The target is a bacterial cysteine dioxygenase, an enzyme that oxidizes cysteine. Its site combines a helix near the N-terminus with strands and neighboring loops.

Target sequence: MPLTLQTLAVRIRETLQHGNDPAGREQAAAILRDALQDRAFVQSLFDDRSPERKVVYQDPQLGFCILAHRYTDARQGGPHDHGPSWAIYGQAEGETVMSDWQRVDGAAAGERVRVRKLREYTMRPGDVRVYNEGDIHAPGRSGPTRLVRIEGVNLETVARGSYQALRE

Starting binder, an 84-residue minibinder: HFPFLRFFSRRERRALLQAAYDEKQRALEALQEQRERRRRRRRARGGGGEVVDDDDDDEEDAALARQESRLVIEVSALLLLLEQ

Predicted complex (target, then binder):
Amino acid sequence: MPLTLQTLAVRIRETLQHGNDPAGREQAAAILRDALQDRAFVQSLFDDRSPERKVVYQDPQLGFCILAHRYTDARQGGPHDHGPSWAIYGQAEGETVMSDWQRVDGAAAGERVRVRKLREYTMRPGDVRVYNEGDIHAPGRSGPTRLVRIEGVNLETVARGSYQALRE
Amino acid sequence: HFPFLRFFSRRERRALLQAAYDEKQRALEALQEQRERRRRRRRARGGGGEVVDDDDDDEEDAALARQESRLVIEVSALLLLLEQ
């Protein structure tokens, strides 16, 4: 059966209704991982005019979003989290070099929270990763990429903390 | 919510829902394209090295973001109602 946005949205919704916690989000990520294997479905989410951030679905009851991100350039993002929410990153095209970060002691009042890189890993087409509340990560890309994301809430409405990356 | 649907057959109901979905989806896509064009124009002005101070752009962007949020939720609700 060909996958549709409707089918994906319903399956994610059903999964999160049973538990919106790290285990439930890993199950949702597995559903997204399978969806990324459907080339026709993935291609249906994008065209040459797609913006960098396109919200394709927002659940009217649970509030989670499904998004298509289309990037055409190289960029290194800074470490961030999703505030009081979470996200699932799904690599659809190209590669993302993701890094995970941890807080370090020593920030004085008024200073940005300092963070240190823990690891780096490459996400290739078909890979998914869950970032729970407070998980600090930074994406980097060397060229055109496409992502399918699931966000626990529309992140345009969420304030995020400012982090200072420590030099090596 | 679509209370008028109780007056139609199942097939008629689905056709009306499909038409509503298609109309709203086109509106959503047009708005997303408009917002992307505005973002590109702002990047082009900022790329000249000048600080862009445009409070009218900020207010318009916020209004467009609210409009997009309403549309995506409406489209999503219709998508769920079209369940087979």

The binder's second helix lies along the target's Arg49 to Val55 and reaches target Glu156, while its third helix covers the target's Val55 to Pro60, Leu5 and Gln6. All structures and effects on binding described here come from calculation, not experiment. Each design alters the working design, the best so far, and is compared with it.

## Design 1

Binder Arg35, in the second helix, forms a salt bridge with target Glu156. What does Arg35Tyr do?

Prediction: It ranks far lower. Tyrosine hydrogen-bonds to Glu156, but the third helix loses some packing on the target's Tyr57 and Pro60. A neutral ring seems a poor substitute for a flexible, positive side chain here.

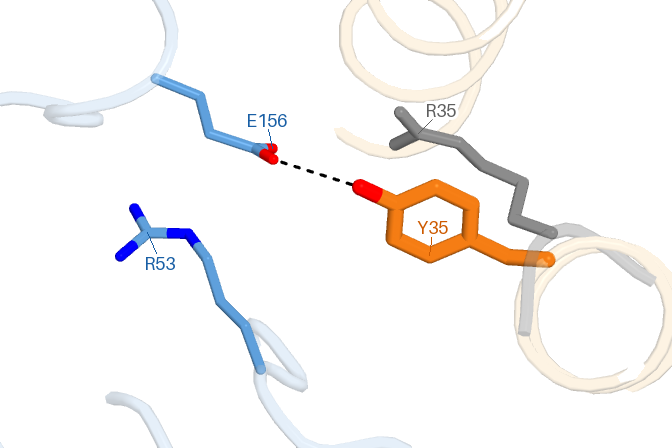
Arg35Tyr near target Arg53 and Glu156, with the old side chain gray, the new one orange and target residues blue. Here and below, any dashes link polar atoms that lie close in one sampled model; the text goes by what most predictions agree on, which may be fewer bonds.

## Design 2

How does Arg35Glu, reversing the charge opposite target Glu156, fare?

Prediction: The calculation disfavors it. Glu35 finds no lasting partner. Both substitutions give up the salt bridge, the likely common cost, though charge alone does not explain why tyrosine does worse.

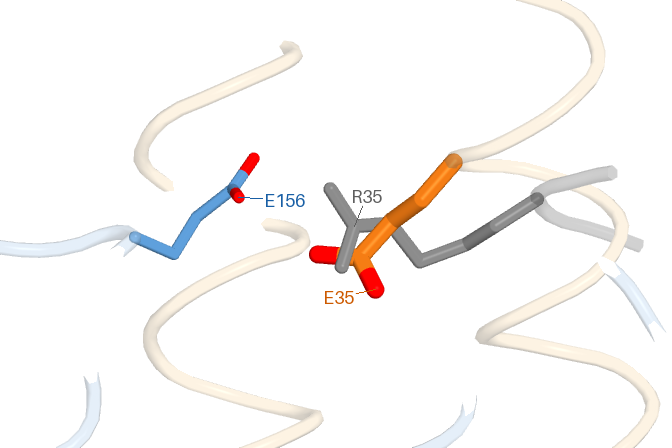
Arg35Glu with target Glu156.

## Design 3

Binder Glu83, at the end of the third helix, grazes target Gln6. Does Glu83Asn matter?

Prediction: It scores about level. Asparagine rests against the target's Gln6 and Val10, but contact at this edge appears to be worth little.

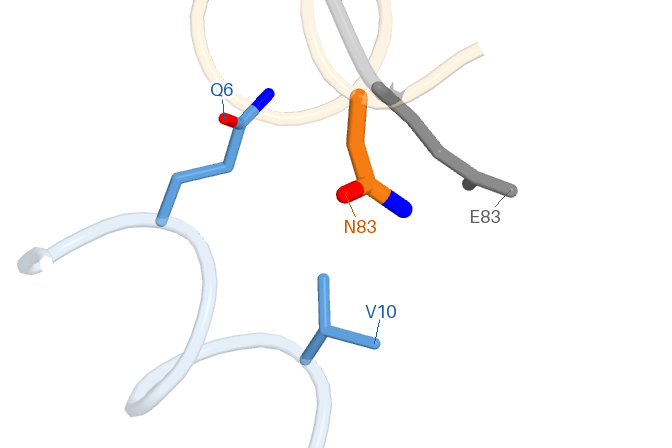
Glu83Asn with target Gln6 and Val10.

## Design 4

Binder Leu79 sits against the target's Leu5, Gln6 and Tyr57, while Leu82 and Glu83 only brush Gln6. What follows from Leu79Met + Leu82Thr + Glu83Phe?

Prediction: The ranking hardly moves. Methionine keeps leucine's partners, threonine stays peripheral, and phenylalanine spreads over the target's Gln6, Thr7 and Val10. The added coverage brings no net benefit.

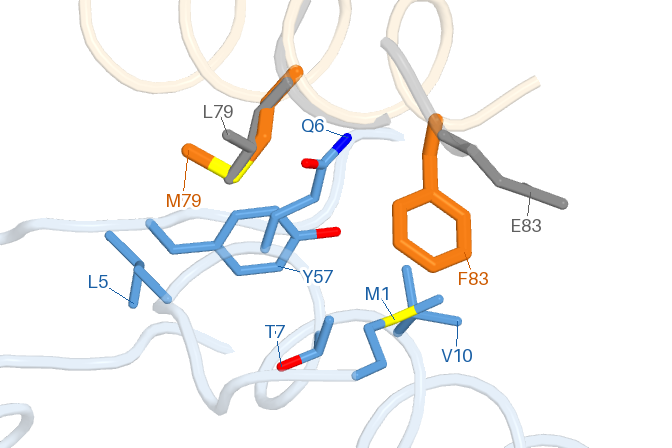
Leu79Met and Glu83Phe with target Met1, Leu5, Gln6, Thr7, Val10 and Tyr57.

## Design 5

Binder Glu33 pairs with target Arg49, Glu36 leans on target Pro51, and Leu80 covers the target's Tyr57 and Pro60. Where does Glu33Asp + Glu36Ile + Leu80Lys land?

Prediction: Far below the working design, with no reliable placement on the target. Putting a charge against two rings is a plausible cost, but the changes cannot be separated.

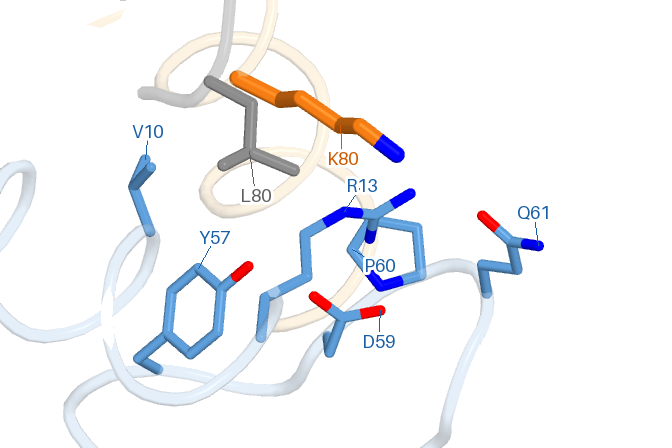
Leu80Lys, laid onto the earlier pose, with target Val10, Arg13, Tyr57, Asp59, Pro60 and Gln61.

## Design 6

Binder Leu28 skims target Val55, and Arg39 skims the target's Pro51 and Arg53. Binder Ser76 nestles against the target's Tyr57 and Pro60 and hydrogen-bonds to its Gln58 backbone. What about Leu28Met + Arg39Trp + Ser76Leu?

Prediction: It is much inferior by the score, and its docking is uncertain. Leucine cannot make serine's side-chain hydrogen bond and may crowd the strand, although the other changes could contribute.

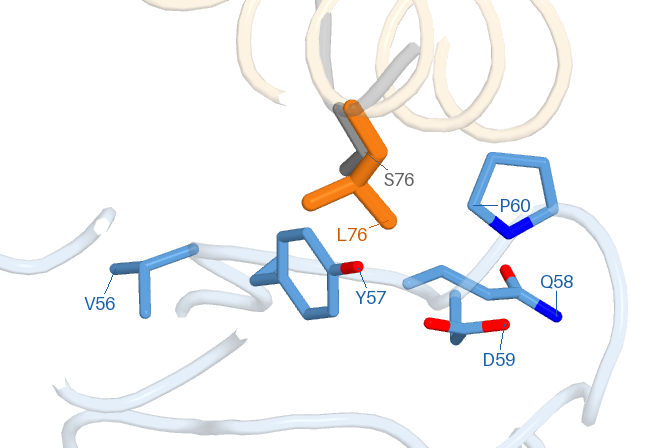
Ser76Leu, laid onto the earlier pose, with target Val56 through Pro60.

## Design 7

Binder Gln32 lies against target Lys54 and hydrogen-bonds to the target's Val55 backbone. Arg39 is near target Pro51, and Leu80 is on the target's Tyr57 and Pro60. How does Gln32Leu + Arg39Tyr + Leu80Ala compare?

Prediction: The calculation strongly disfavors it. The binder shifts, with Leu32 meeting the target's Pro51 and Lys54, and Tyr39 hydrogen-bonding to its Glu52 and Arg75. These contacts apparently cannot offset the loss of Gln32's hydrogen bond and Leu80's packing.

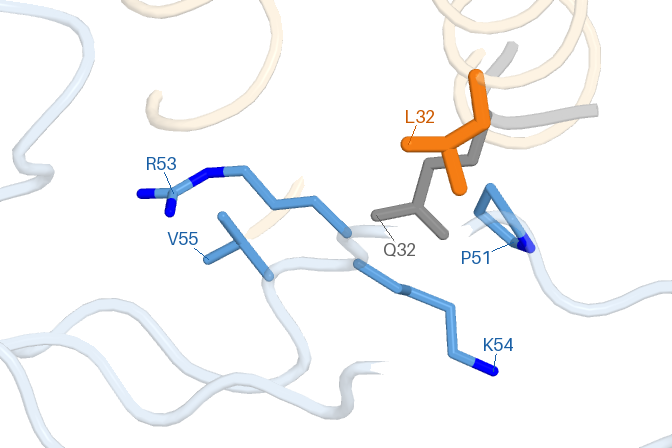
Gln32Leu with target Pro51, Arg53, Lys54 and Val55.

## Design 8

Binder Glu33 pairs with target Arg49, while Ser76 and Leu80 share the target's Tyr57 and Pro60. What is the effect of Glu33Leu + Ser76Lys + Leu80Glu?

Prediction: It scores far below the working design. In a displaced pose, Lys76 touches Tyr57 without the backbone hydrogen bond, Glu80 only grazes target Gln6, and Leu33 has no partner. Long, charged side chains probably suit this largely nonpolar patch poorly, though neither is tested alone.

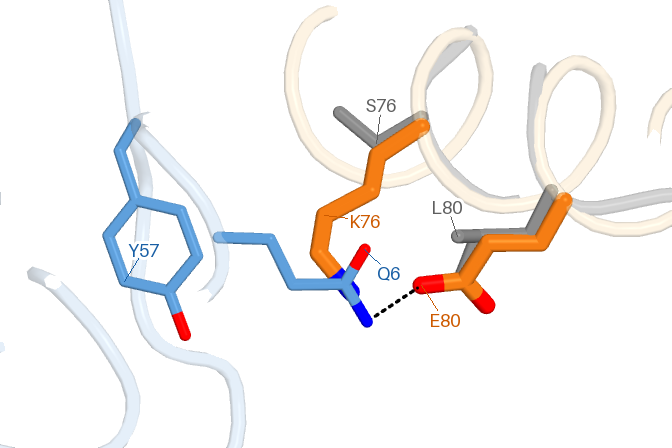
Ser76Lys and Leu80Glu with target Gln6 and Tyr57, the old binder laid onto the new pose.

## Design 9

Glu83Trp puts a large ring where the binder just brushes target Gln6. What happens?

Prediction: The score is essentially unchanged. Tryptophan reaches the target's Gln6 and Val10, as asparagine does, suggesting an exposed position indifferent to size.

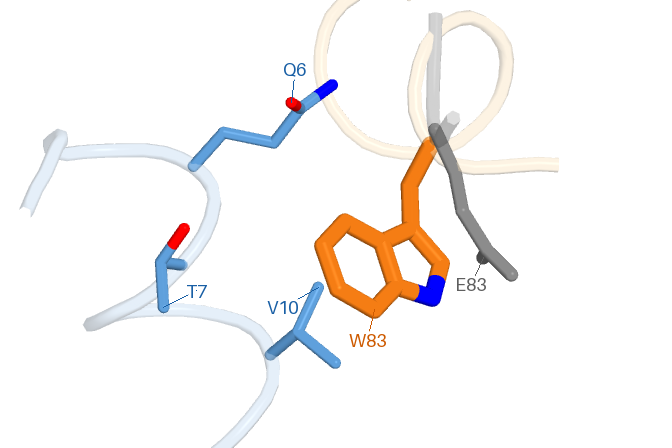
Glu83Trp with target Gln6, Thr7 and Val10.

## Design 10

Glu33Ala removes the binder's acid opposite target Arg49. How does the calculation respond?

Prediction: It neither favors nor disfavors the change. Alanine makes no stable contact, so the salt bridge seems dispensable, perhaps because water solvates these charges about as well as they pair.

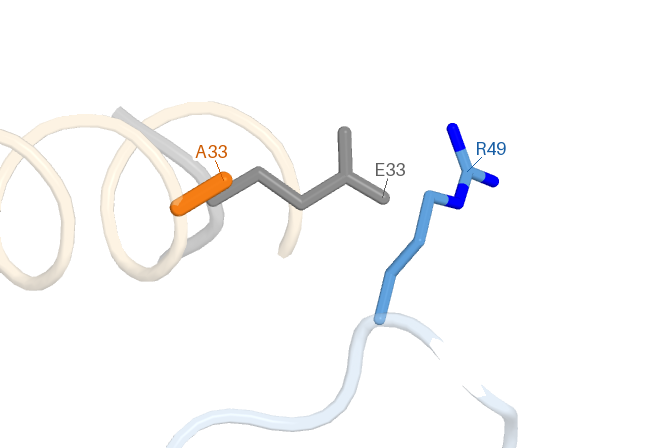
Glu33Ala with target Arg49.

## Design 11

Binder Leu79 contacts the target's Leu5, Gln6 and Tyr57. What does Leu79Met do by itself?

Prediction: It ranks about the same. Methionine covers the same residues, though the binder's backbone hydrogen bond to Gln6 disappears. Either hydrophobic side chain appears to fit.

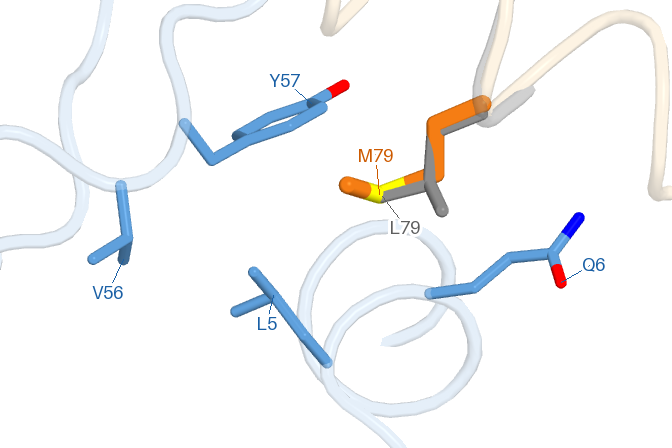
Leu79Met with target Leu5, Gln6, Val56 and Tyr57.

## Design 12

Binder Leu28 and Glu83 lightly touch the target's Val55 and Gln6, respectively, and Arg35 pairs with target Glu156. How does Leu28Asp + Arg35Lys + Glu83Tyr rank?

Prediction: Far lower, and no dependable pose emerges. Position 83 tolerates other rings, so suspicion falls on the acid near Val55 or on lysine's shorter reach. Keeping a positive charge at 35 is not enough in this combination.

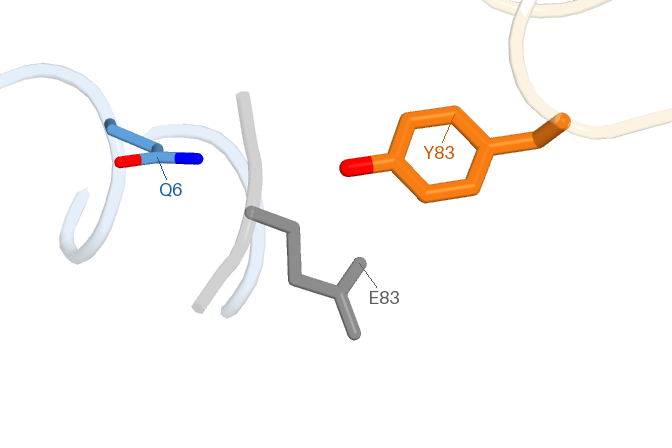
Glu83Tyr, laid onto the earlier pose, with target Gln6.

## Design 13

Binder Val72, in the third helix, rests on the target's Val55, Tyr57 and Gln58. What comes of Val72Trp?

Prediction: This single change is heavily disfavored, leaving the binder without a convincing placement. Valine probably fills a close-fitting space where tryptophan would pry the helix off the strand.

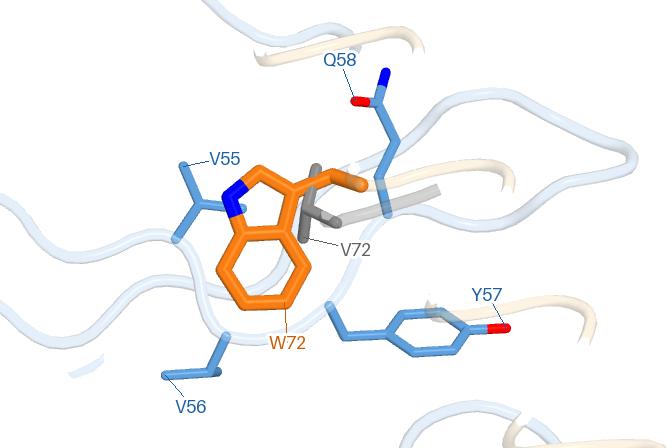
Val72Trp with target Val55 through Gln58.

## Design 14

Binder Glu68, a turn earlier, makes glancing contact with target Val55. Does shortening it with Glu68Asp register?

Prediction: The design is inferior by the score. Aspartate sits near target Glu156, where like charges may repel, and binder Ser76 loses contact with target Pro60. Aspartate's weaker preference for helices may also count.

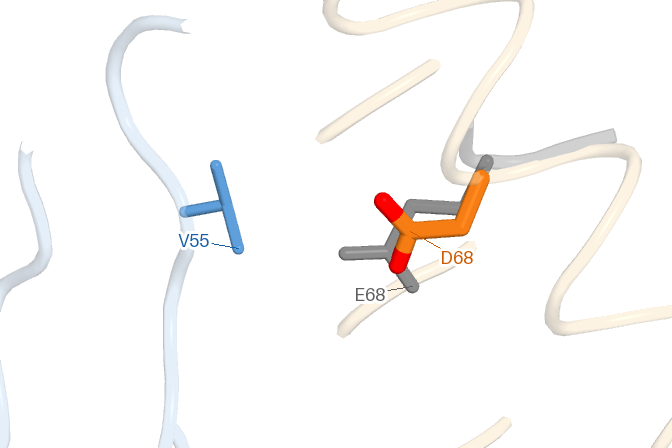
Glu68Asp with target Val55.

## Design 15

Binder Glu68 brushes target Val55, Leu80 covers the target's Tyr57 and Pro60, and Glu83 brushes target Gln6. What results from Glu68Ser + Leu80Asn + Glu83Asn?

Prediction: It ranks much lower. Asn80 hydrogen-bonds to the target's Arg13 and Tyr57 and still touches Pro60, while Ser68 has no partner. Since Glu83Asn alone is neutral, the cost probably comes from shortening residue 68, losing leucine's nonpolar bulk, or both.

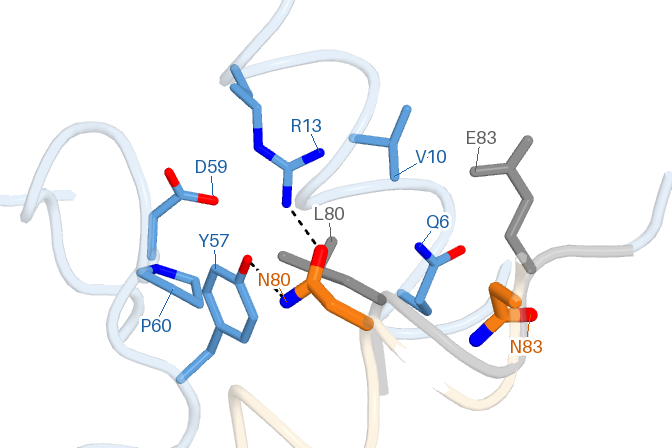
Leu80Asn and Glu83Asn with target Gln6, Val10, Arg13, Tyr57, Asp59 and Pro60.

## Design 16

Binder Glu36, in the second helix, leans on target Pro51. How does the shorter acid of Glu36Asp fare?

Prediction: The calculation favors it, and it becomes the working design. Aspartate keeps the Pro51 contact and adds a hydrogen bond to the target's Glu52 backbone, probably because its shorter reach positions the carboxylate well. Binder Glu33 loses its salt bridge to target Arg49.

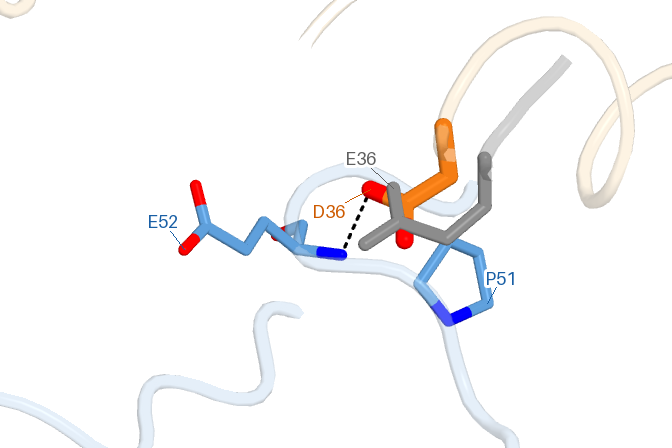
Glu36Asp with target Pro51 and Glu52.

## Design 17

With Asp36 in place, binder Glu33 has no regular partner, Ile73 touches target Gln58, and Leu79 meets the target's Leu5 and Gln6. What does Glu33Met + Ile73Thr + Leu79Met do?

Prediction: It scores above the working design and replaces it. Met33 settles on target Pro51, Thr73 on target Pro60, and Met79 reaches target Tyr57 as well. Binder Ser69 gains a hydrogen bond to Gln58. Fuller packing may explain the gain, but no single change can be credited, and Leu79Met alone was neutral earlier.

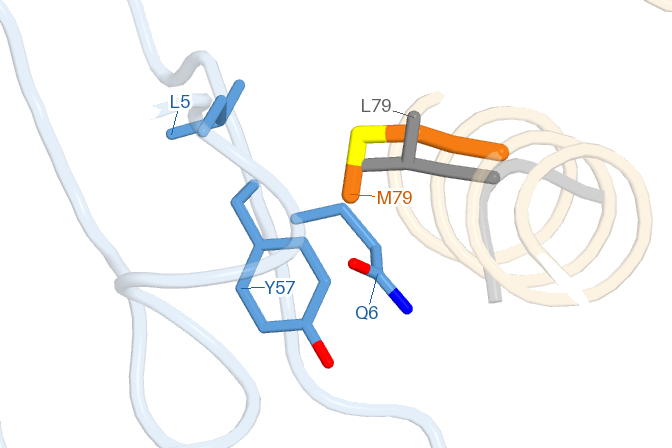
Leu79Met with target Leu5, Gln6 and Tyr57.

## Design 18

Binder Pro3, in the first helix, has no persistent contact with the target. Does Pro3Ser make a difference?

Prediction: The two designs rank about equally, so proline stays. Serine is also out of contact, which fits the lack of effect.

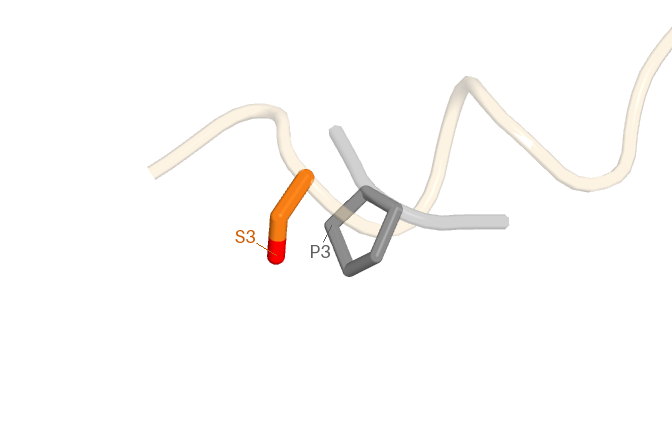
Pro3Ser, with no target residue near enough to draw.

## What the target wants

The best design overall is Design 17, which carries Glu33Met + Glu36Asp + Ile73Thr + Leu79Met. It ranks above the start and has a confidently predicted interface.

Final sequence: HFPFLRFFSRRERRALLQAAYDEKQRALEALQMQRDRRRRRRRARGGGGEVVDDDDDDEEDAALARQESRLVTEVSALMLLLEQ

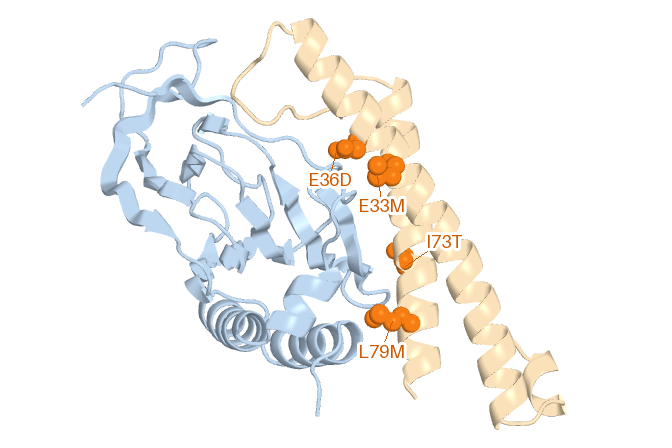
The final complex, target pale blue and binder pale orange, with side chains that differ from the start as orange spheres.

On the binder's second helix, the predictions favor arginine at 35, paired with target Glu156, and aspartate at 36, hydrogen-bonded to the target's Glu52 backbone. Gln32, which bonds to the target's Val55 backbone, and Met33 on target Pro51 belong to the best design, though neither contribution is isolated.

On the third helix, they favor a close fit over the target's Val55 to Pro60, with compact valine at 72, glutamate over aspartate at 68, and leucine or methionine at 79. Small, hydrogen-bonding Ser76 and nonpolar Leu80 also look worth keeping: every design that replaces either ranks far lower, although always alongside other changes.

The predictions argue against a large ring at binder position 72, loss of the arginine at 35 and, less certainly, bulk at 76 or polar side chains at 80. Extra contact at 83 and the salt bridge to target Arg49 bring little computed benefit.